Q: What chemical problem does this site pose for a binder?

A: The target is the bacterial crossover junction endodeoxyribonuclease RuvC. The site is largely helical and mixes nonpolar side chains with charged and polar ones, so a nanobody has to fit an uneven surface and make up for the water it displaces. Every structure and outcome here is computed, and none has been confirmed by experiment.

Q: These are the sequences, numbered sequentially along each chain rather than by an antibody scheme.

Target: MAAPIRILGLDPGLRKTGWGIILSEGSKLGFVACGCVESDEKRTLAERLRQLHDGLAGVIAAWTPDEAAVEETFVNRDPQSALKLGQARGIALVVPALAGLSVAEYAANLVKKTVVGVGHADKKQVQMMIRVLLPKAETTSADAADALAVAICHAQHRGMRNLAVQMRAGGSPV

Starting nanobody: QVQLVETGGGLVQPGGSLRLSCTASGFDISLYAMTWYRQAPGKQRELVAVISSDGSRTNYTDSVRGRFTISRDNTKNMVYLQMNSLKPEDTAVYYCNVGLSKSWGQGTQVTVSS

Backbone model:
């Protein structure tokens, strides 16, 4: 019987960073919580990054995840926007690391392939799957749904590694 | 070993019906959401329908909503796709899989043609 773990998924953004927490126990997935951490556009960059840091630290303190996963999201047409997203992503990586959590990173197409089964899935299909996989999360915003998808992707990659080890050691599920 | 075997495909006229079956072995499907996908010639595989582990929640891609029904029988370790009002656009190889899947079966060919 696999011990349950809580996985924090993060969808970075300077204005809004989505977060979602799931419970993973073997093949079973459960919804714990989700939301967004925001920064104030009227503040300096340093102040906005502190707001993201403090908000994410608060989420970790309140919900005590065991592992963290962050999506790599670059949708940019200019270098300034890419830099600002990278800075927000840096906060999303460092805050769980400072809390002692392992932090995994996943490309957007891998998250979609894991959750929907195809890498070219659109946001509507991701939300379709979230509503079926995590029924208690049915009122989730789009940012929070993306973060939950990252958490599910992480849960699956842990499960695949563990299954491969079990099969080599004669640990067939039958 | 984990196996998923799709059956029930065939040749059918437009407006007809088919019922696809997915037989799972090597694991207990009652622990997993199950999905149906399809792949038409020259196209990428696409999601068709999904059903939660206990069967209480389903969802469908827009092109099949109202015409297809996914169901499951956990006591038989089986998943089904009832396809009604079939159209030539539904012609594809159909696959079932575990939600959050890692491997694919052979699929079952559905051909809708007059």
């Amino acid at each position: 019987m696999a011990a349950p773990i809580r996985i924090l998924g993060l969808d970075p953004g300077l204005r809004k960073t989505g977060w979602g927490i799931i419970l993973s126990e073997g093949s079973k997935l459960g919804f714990v919580a989700c939301g967004c951490v925001e920064s104030d556009e009227k503040r300096t960059l340093a102040e906005r990054l502190r707001q993201l840091h403090d908000g994410l630290a608060g989420v970790i303190a309140a919900w005590t995840p065991d592992e963290a996963a962050v999506e790599e999201t670059f949708v940019n047409r200019d270098p300034q926007s890419a830099l600002k997203l990278g800075q927000a992503r840096g906060i999303a990586l460092v805050v769980p690391a400072l809390a002692g959590l392992s932090v995994a990173e996943y490309a957007a197409n891998l998250v979609k392939k894991t959750v929907v089964g195809v890498g070219h899935a659109d946001k509507k299909q991701v939300q379709m799957m979230i509503r079926v996989l995590l029924p208690k999360a049915e009122t989730t915003s789009a940012d929070a749904a993306d973060a939950l998808a990252v958490a599910i992707c992480h849960a699956q990659h842990r499960g695949m590694r563990n299954l491969a080890v079990q099969m080599r050691a004669g640990g067939s599920p039958v | 070993q984990v196996q998923l075997v799709e059956t029930g495909g065939g040749l059918v006229q437009p407006g007809g019906s088919l019922r696809l079956s997915c037989t799972a072995s090597g694991f207990d499907i009652s622990l997993y959401a199950m999905t149906w996908y399809r792949q038409a010639p020259g196209k990428q595989r696409e999601l068709v329908a999904v059903i939660s582990s206990d069967g209480s929640r389903t969802n469908y891609t827009d092109s099949v909503r109202g015409r297809f029904t996914i169901s499951r029988d956990n006591t038989k370790n089986m998943v089904y796709l009832q396809m009604n009002s079939l159209k030539p656009e539904d012609t594809a190889v159909y696959y079932c899989n575990v939600g959050l899947s890692k491997s694919w079966g052979q699929g079952t060919q559905v051909t809708v043609s007059s």

How does the pair look at the outset?

A: The prediction finds no reliable way to place this nanobody on the target. It serves as the current lead, against which a variant is compared.

Q: What happens with Ser52 to His, in the nanobody's CDR2?

A: This variant ranks worse. A small hydroxyl gives way to an imidazole ring, but the binding pose is uncertain with either, so contacts cannot explain the drop.

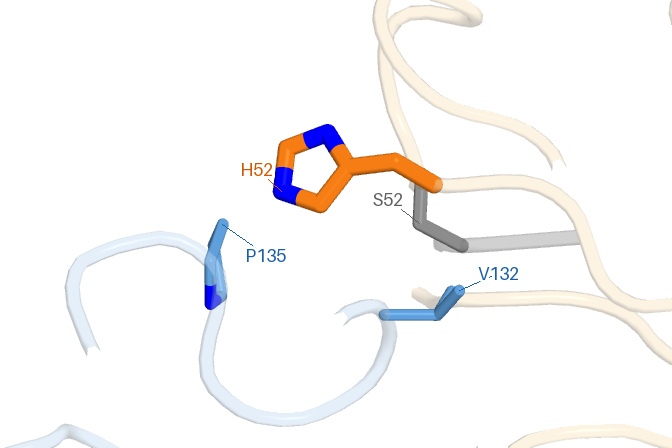
Ser52 to His is shown near the target's Val132 and Pro135, with the old side chain gray, the new one orange and target residues blue. Here and below, any dashes link polar atoms that lie close in one sampled model; the text counts only contacts that most of the models share.

Q: And Ala33 to Val, in CDR1?

A: The calculation disfavors it. Valine adds branched, nonpolar bulk, but the nanobody still has no dependable placement from which to read a reason.

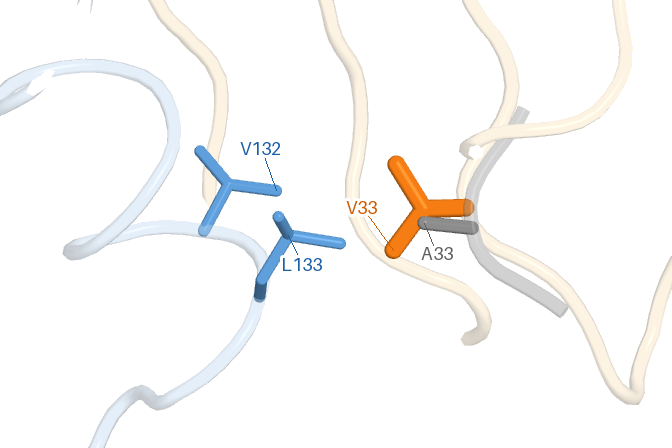
Ala33 to Val is shown with the target's Val132 and Leu133.

Q: What about Val50 to Phe in CDR2, together with Lys102 to Trp in CDR3?

A: The pair is predicted to diminish binding. Two large aromatic groups go in and a positive charge comes out, yet the pose stays unresolved, and neither substitution can be singled out.

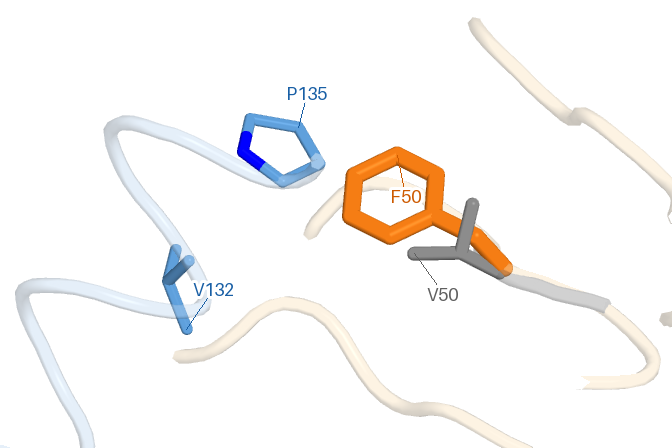
Val50 to Phe is shown with the target's Val132 and Pro135, the old binder laid onto the new pose.

Q: How does Arg57 to Asn, in CDR2, fare?

A: It ranks about the same. The short, neutral asparagine only grazes the target's Val132 and Pro135, which seems too little to matter. The starting sequence remains the current lead.

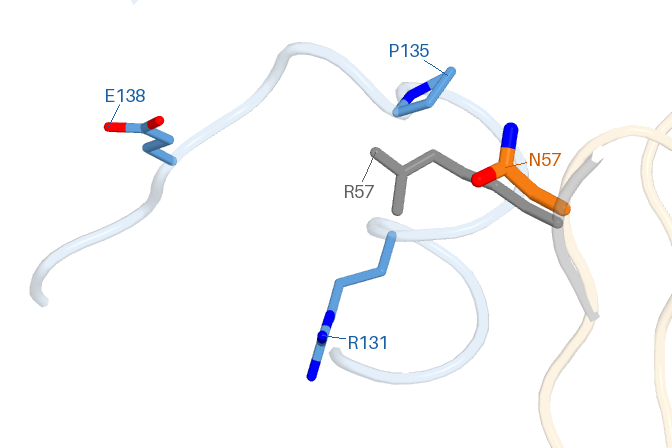
Arg57 to Asn is shown with the target's Arg131, Pro135 and Glu138.

Q: Suppose Ala33 to Val is combined with Asn59 to Asp, in CDR2?

A: This variant ranks better and becomes the current lead, with both substitutions kept. A defined pose emerges, in which Val33 rests against the target's Val132 and Leu133, while Asp59 lies on Met128 and forms a salt bridge with Arg131. Since Val33 alone is disfavored, the new charge pair plausibly helps settle the nanobody where the valine can be useful. Asp59 is not tried alone, however, so the gain belongs to the combination.

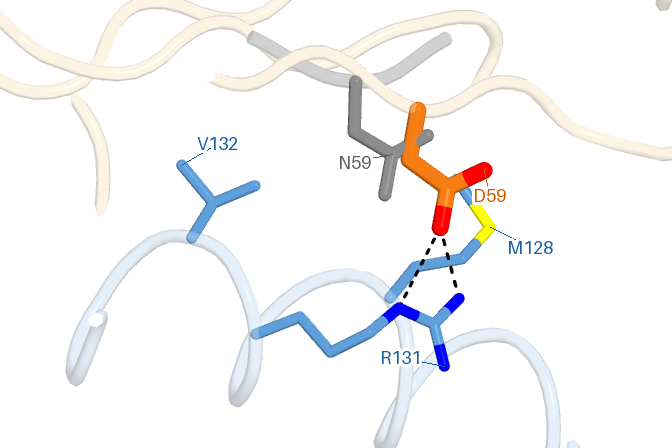
Asn59 to Asp is shown with the target's Met128, Arg131 and Val132.

Q: What does Asp59 to Glu do?

A: It is predicted to boost binding, and Glu59 is carried forward. Glutamate keeps the salt bridge to the target's Arg131 and the contact with Met128, and now also reaches Val132. The extra methylene probably lets it cover more nonpolar surface while still presenting its charge, although the nanobody's Leu47 loses touch with Met128.

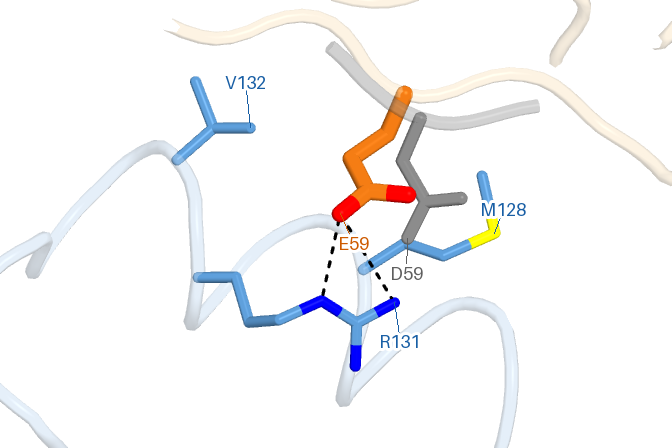
Asp59 to Glu is shown with the target's Met128, Arg131 and Val132.

Q: And Glu59 to Lys, along with Lys102 to Ser?

A: The variant ranks far worse. The pose becomes unreliable again. Lysine would put a positive charge where glutamate pairs with the target's Arg131, whereas the nanobody's Lys102 only brushes His157 in the current lead. Charge reversal is thus the likelier cause, though the two changes are not separated.

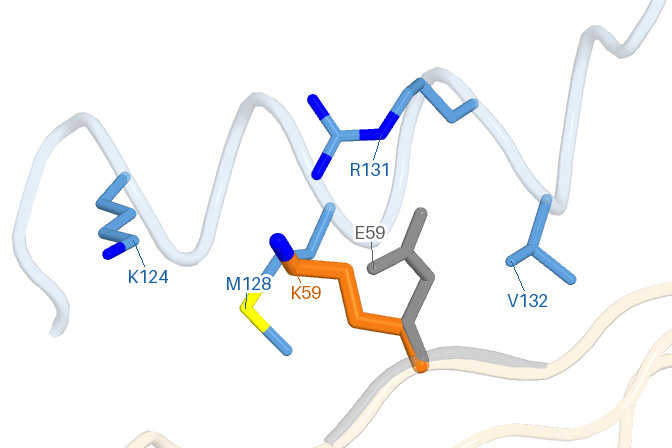
Glu59 to Lys is shown with the target's Lys124, Met128, Arg131 and Val132, the variant laid onto the earlier design's pose.

Q: What comes of Arg57 to Asn with Leu100 to Gln, in CDR3?

A: Binding is predicted to be much weaker. Leu100 nestles among the target's Val115, Leu133, Ile152 and Gln156, but glutamine keeps only Gln156, with a hydrogen bond involving the backbone. Asn57 gives up arginine's contact with Pro135 and merely skims Arg131 and Val132, and the nanobody's Leu47 comes off Met129. Lost nonpolar burial at position 100 is a reasonable suspect, but either substitution could contribute.

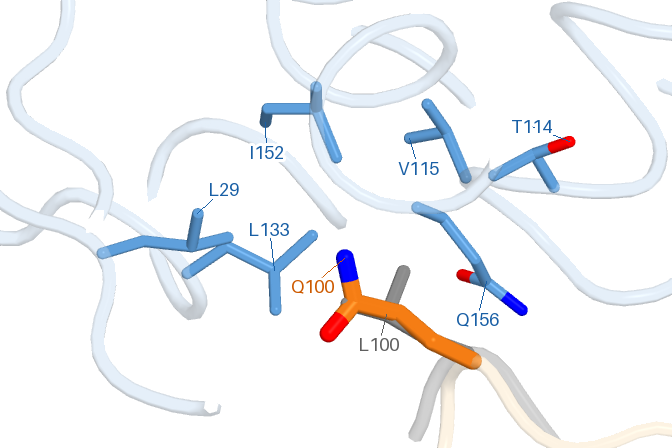
Leu100 to Gln is shown with target residues including Val115, Leu133, Ile152 and Gln156.

Q: How about Arg57 to Val, paired with Gly99 to Ala in CDR3?

A: The calculation favors this variant, and both substitutions enter the current lead. Val57 sits against the target's Val132, where arginine leans on Pro135. Ala99 lightly touches Met129 and Leu133, where glycine has no steady partner. Both small hydrocarbon groups suit this nonpolar surface, and alanine may also stiffen the loop, but their shares are unknown. The gain comes despite the loss of a backbone hydrogen bond from the nanobody's Arg45 to the target's His120.

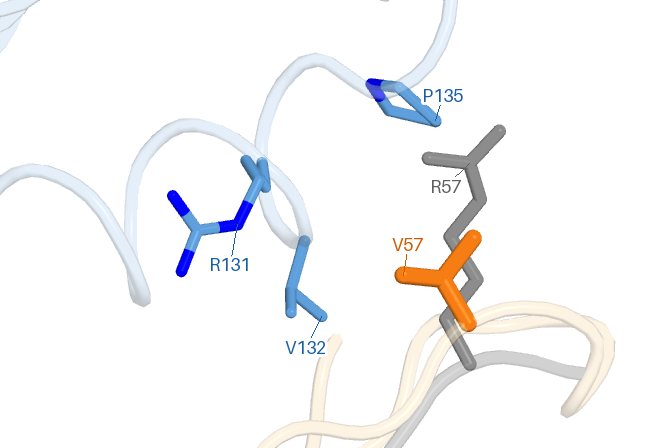
Arg57 to Val is shown with the target's Arg131, Val132 and Pro135.

Q: What about Val50 to Ile with Ile51 to Met, both in CDR2?

A: Together they rank worse. Ile50 adds the target's Met128 to valine's contacts with Met129 and Val132, while position 51 hardly reaches Val132 with either side chain. The nanobody's Leu47 loses Met129, so the larger residues may disturb neighboring packing, though neither can be blamed individually.

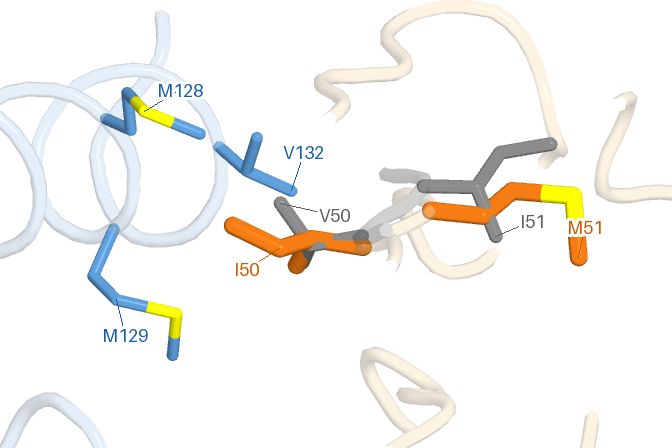
Val50 to Ile and Ile51 to Met are shown with the target's Met128, Met129 and Val132.

Q: And Ser52 to Leu?

A: It is strongly disfavored by the calculation. Serine just grazes the target's Val132, while leucine presses against both Val132 and Pro135. Added nonpolar contact would ordinarily help, so the contacts do not explain this. Since histidine also ranks worse here, the position may have little tolerance for bulk.

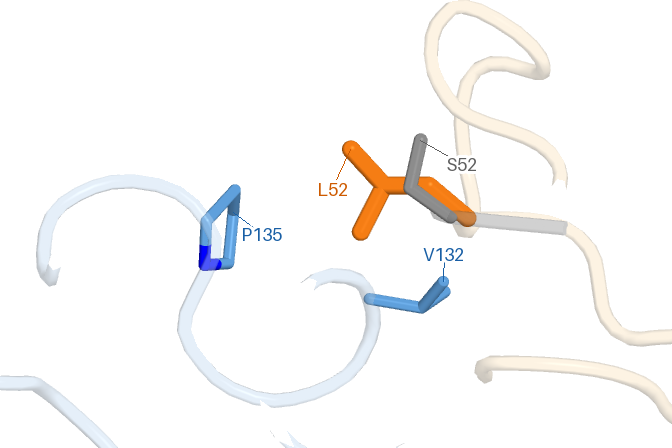
Ser52 to Leu is shown with the target's Val132 and Pro135.

Q: What happens with Ala99 to His?

A: This substitution is predicted to diminish binding sharply. Histidine makes more contact than alanine, lying against the target's Val115, Met129 and Leu133 and hydrogen bonding to the Val115 backbone. But the neighboring Leu100 loses Val115, Leu133 and Ile152 and shifts to Thr114. The ring appears to gain its place at the cost of a more valuable leucine fit.

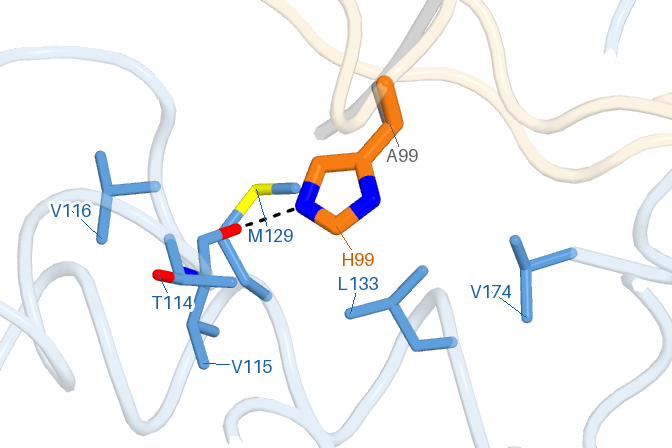
Ala99 to His is shown with target residues including Thr114, Val115, Met129 and Leu133, the old binder laid onto the new pose.

Q: How does Glu59 to Met compare?

A: It ranks far worse. Methionine still lies along the target's Met128 and Val132 and touches Arg131, but cannot form the salt bridge. The nanobody's Val57 also loses Val132. With a side chain of similar length in place, the result suggests that the negative charge is what matters most here.

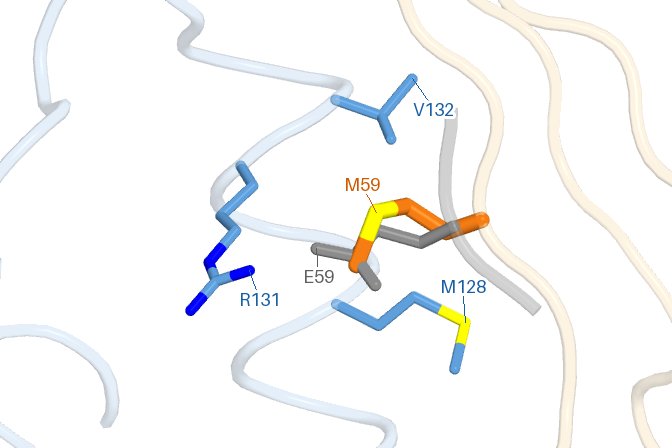
Glu59 to Met is shown with the target's Met128, Arg131 and Val132.

Q: And Leu100 to Asn?

A: The variant is predicted to bind far more weakly. Asparagine leaves the target's Val115, Leu133, Ile152 and Gln156 and meets only Thr114. It resembles leucine in shape but is polar, so this lone substitution points to the importance of hydrophobic burial at position 100.

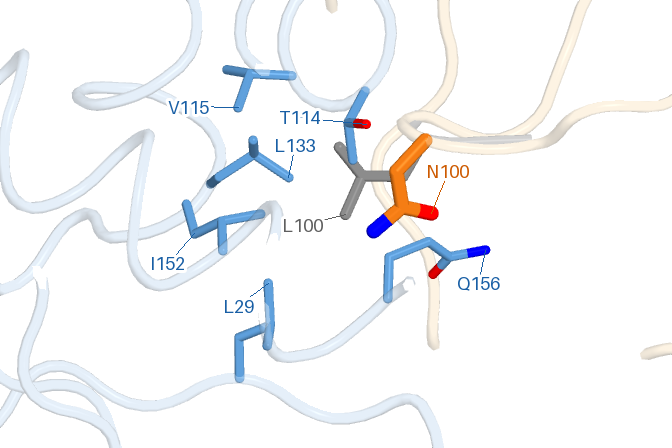
Leu100 to Asn is shown with target residues including Thr114, Val115, Leu133, Ile152 and Gln156.

Q: What does Ile51 to Phe do?

A: The calculation disfavors it. Both side chains scarcely touch the target's Val132, and the Arg45 backbone bond to His120 returns, so the contacts offer no explanation. Position 51 usually faces into a nanobody's own core, where a ring might fit poorly.

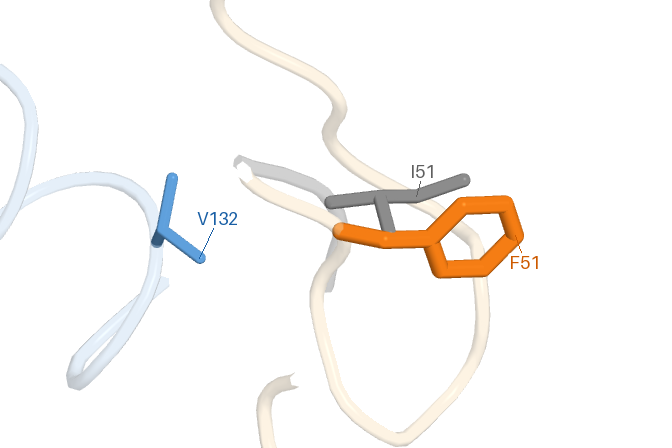
Ile51 to Phe is shown with the target's Val132.

Q: What about Ile51 to Val with Leu100 to Ser?

A: This combination ranks far worse. Val51 remains marginal to the interface. Ser100 touches the target's Thr114 and hydrogen bonds to Gln156, but abandons Val115, Leu133 and Ile152. Elsewhere the nanobody's Tyr32 gains the target's Ser27, while Leu47 loses Met129. The serine is not isolated, but the result matches the other polar replacements of Leu100.

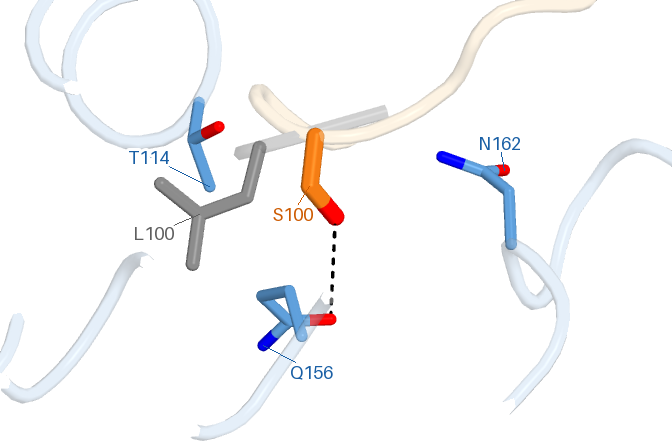
Leu100 to Ser is shown with the target's Thr114, Gln156 and Asn162, the old binder laid onto the new pose.

Q: Which design comes out best overall?

A: The one carrying Ala33 to Val, Arg57 to Val, Asn59 to Glu and Gly99 to Ala. It ranks far better than the start, and its interface is predicted with confidence.

Final nanobody: QVQLVETGGGLVQPGGSLRLSCTASGFDISLYVMTWYRQAPGKQRELVAVISSDGSVTEYTDSVRGRFTISRDNTKNMVYLQMNSLKPEDTAVYYCNVALSKSWGQGTQVTVSS

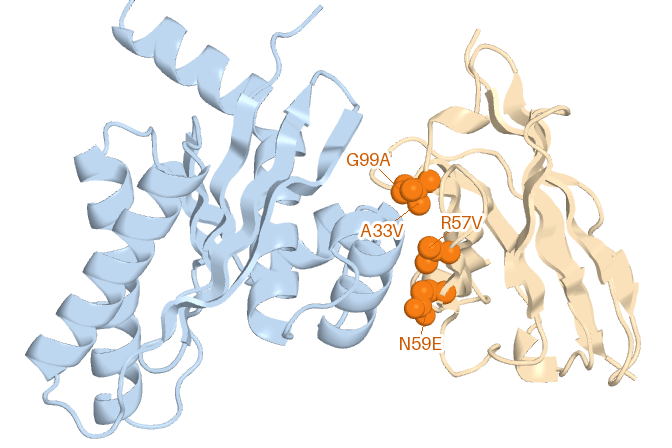
The whole final complex is shown with the target pale blue, the nanobody pale orange and the side chains that differ from the start as orange spheres.

Q: So what does this target want from a binder?

A: The predictions favor two anchors: a glutamate at binder position 59, pairing with the target's Arg131 while lying across Met128 and Val132, and a leucine at position 100, set among Val115, Leu133, Ile152 and Gln156. Around them, compact valines at 33, 50 and 57 cover the target's Met129, Val132 and Leu133.

The framework contributes modelled contacts that no substitution probes. Tyr37 hydrogen bonds to the target's Val116 backbone, Gln44 bonds to His120, and Leu47 rests on Val116 and Met129. Asp62 pairs with the target's Lys124, although Arg65 puts a like charge nearby.

The calculations argue against removing or reversing the charge at 59, making 100 polar, or adding bulk at 52 and 99, and they prefer Val50 and Ile51 to the replacements tried. An extra contact or hydrogen bond is not expected to pay if it displaces an anchor.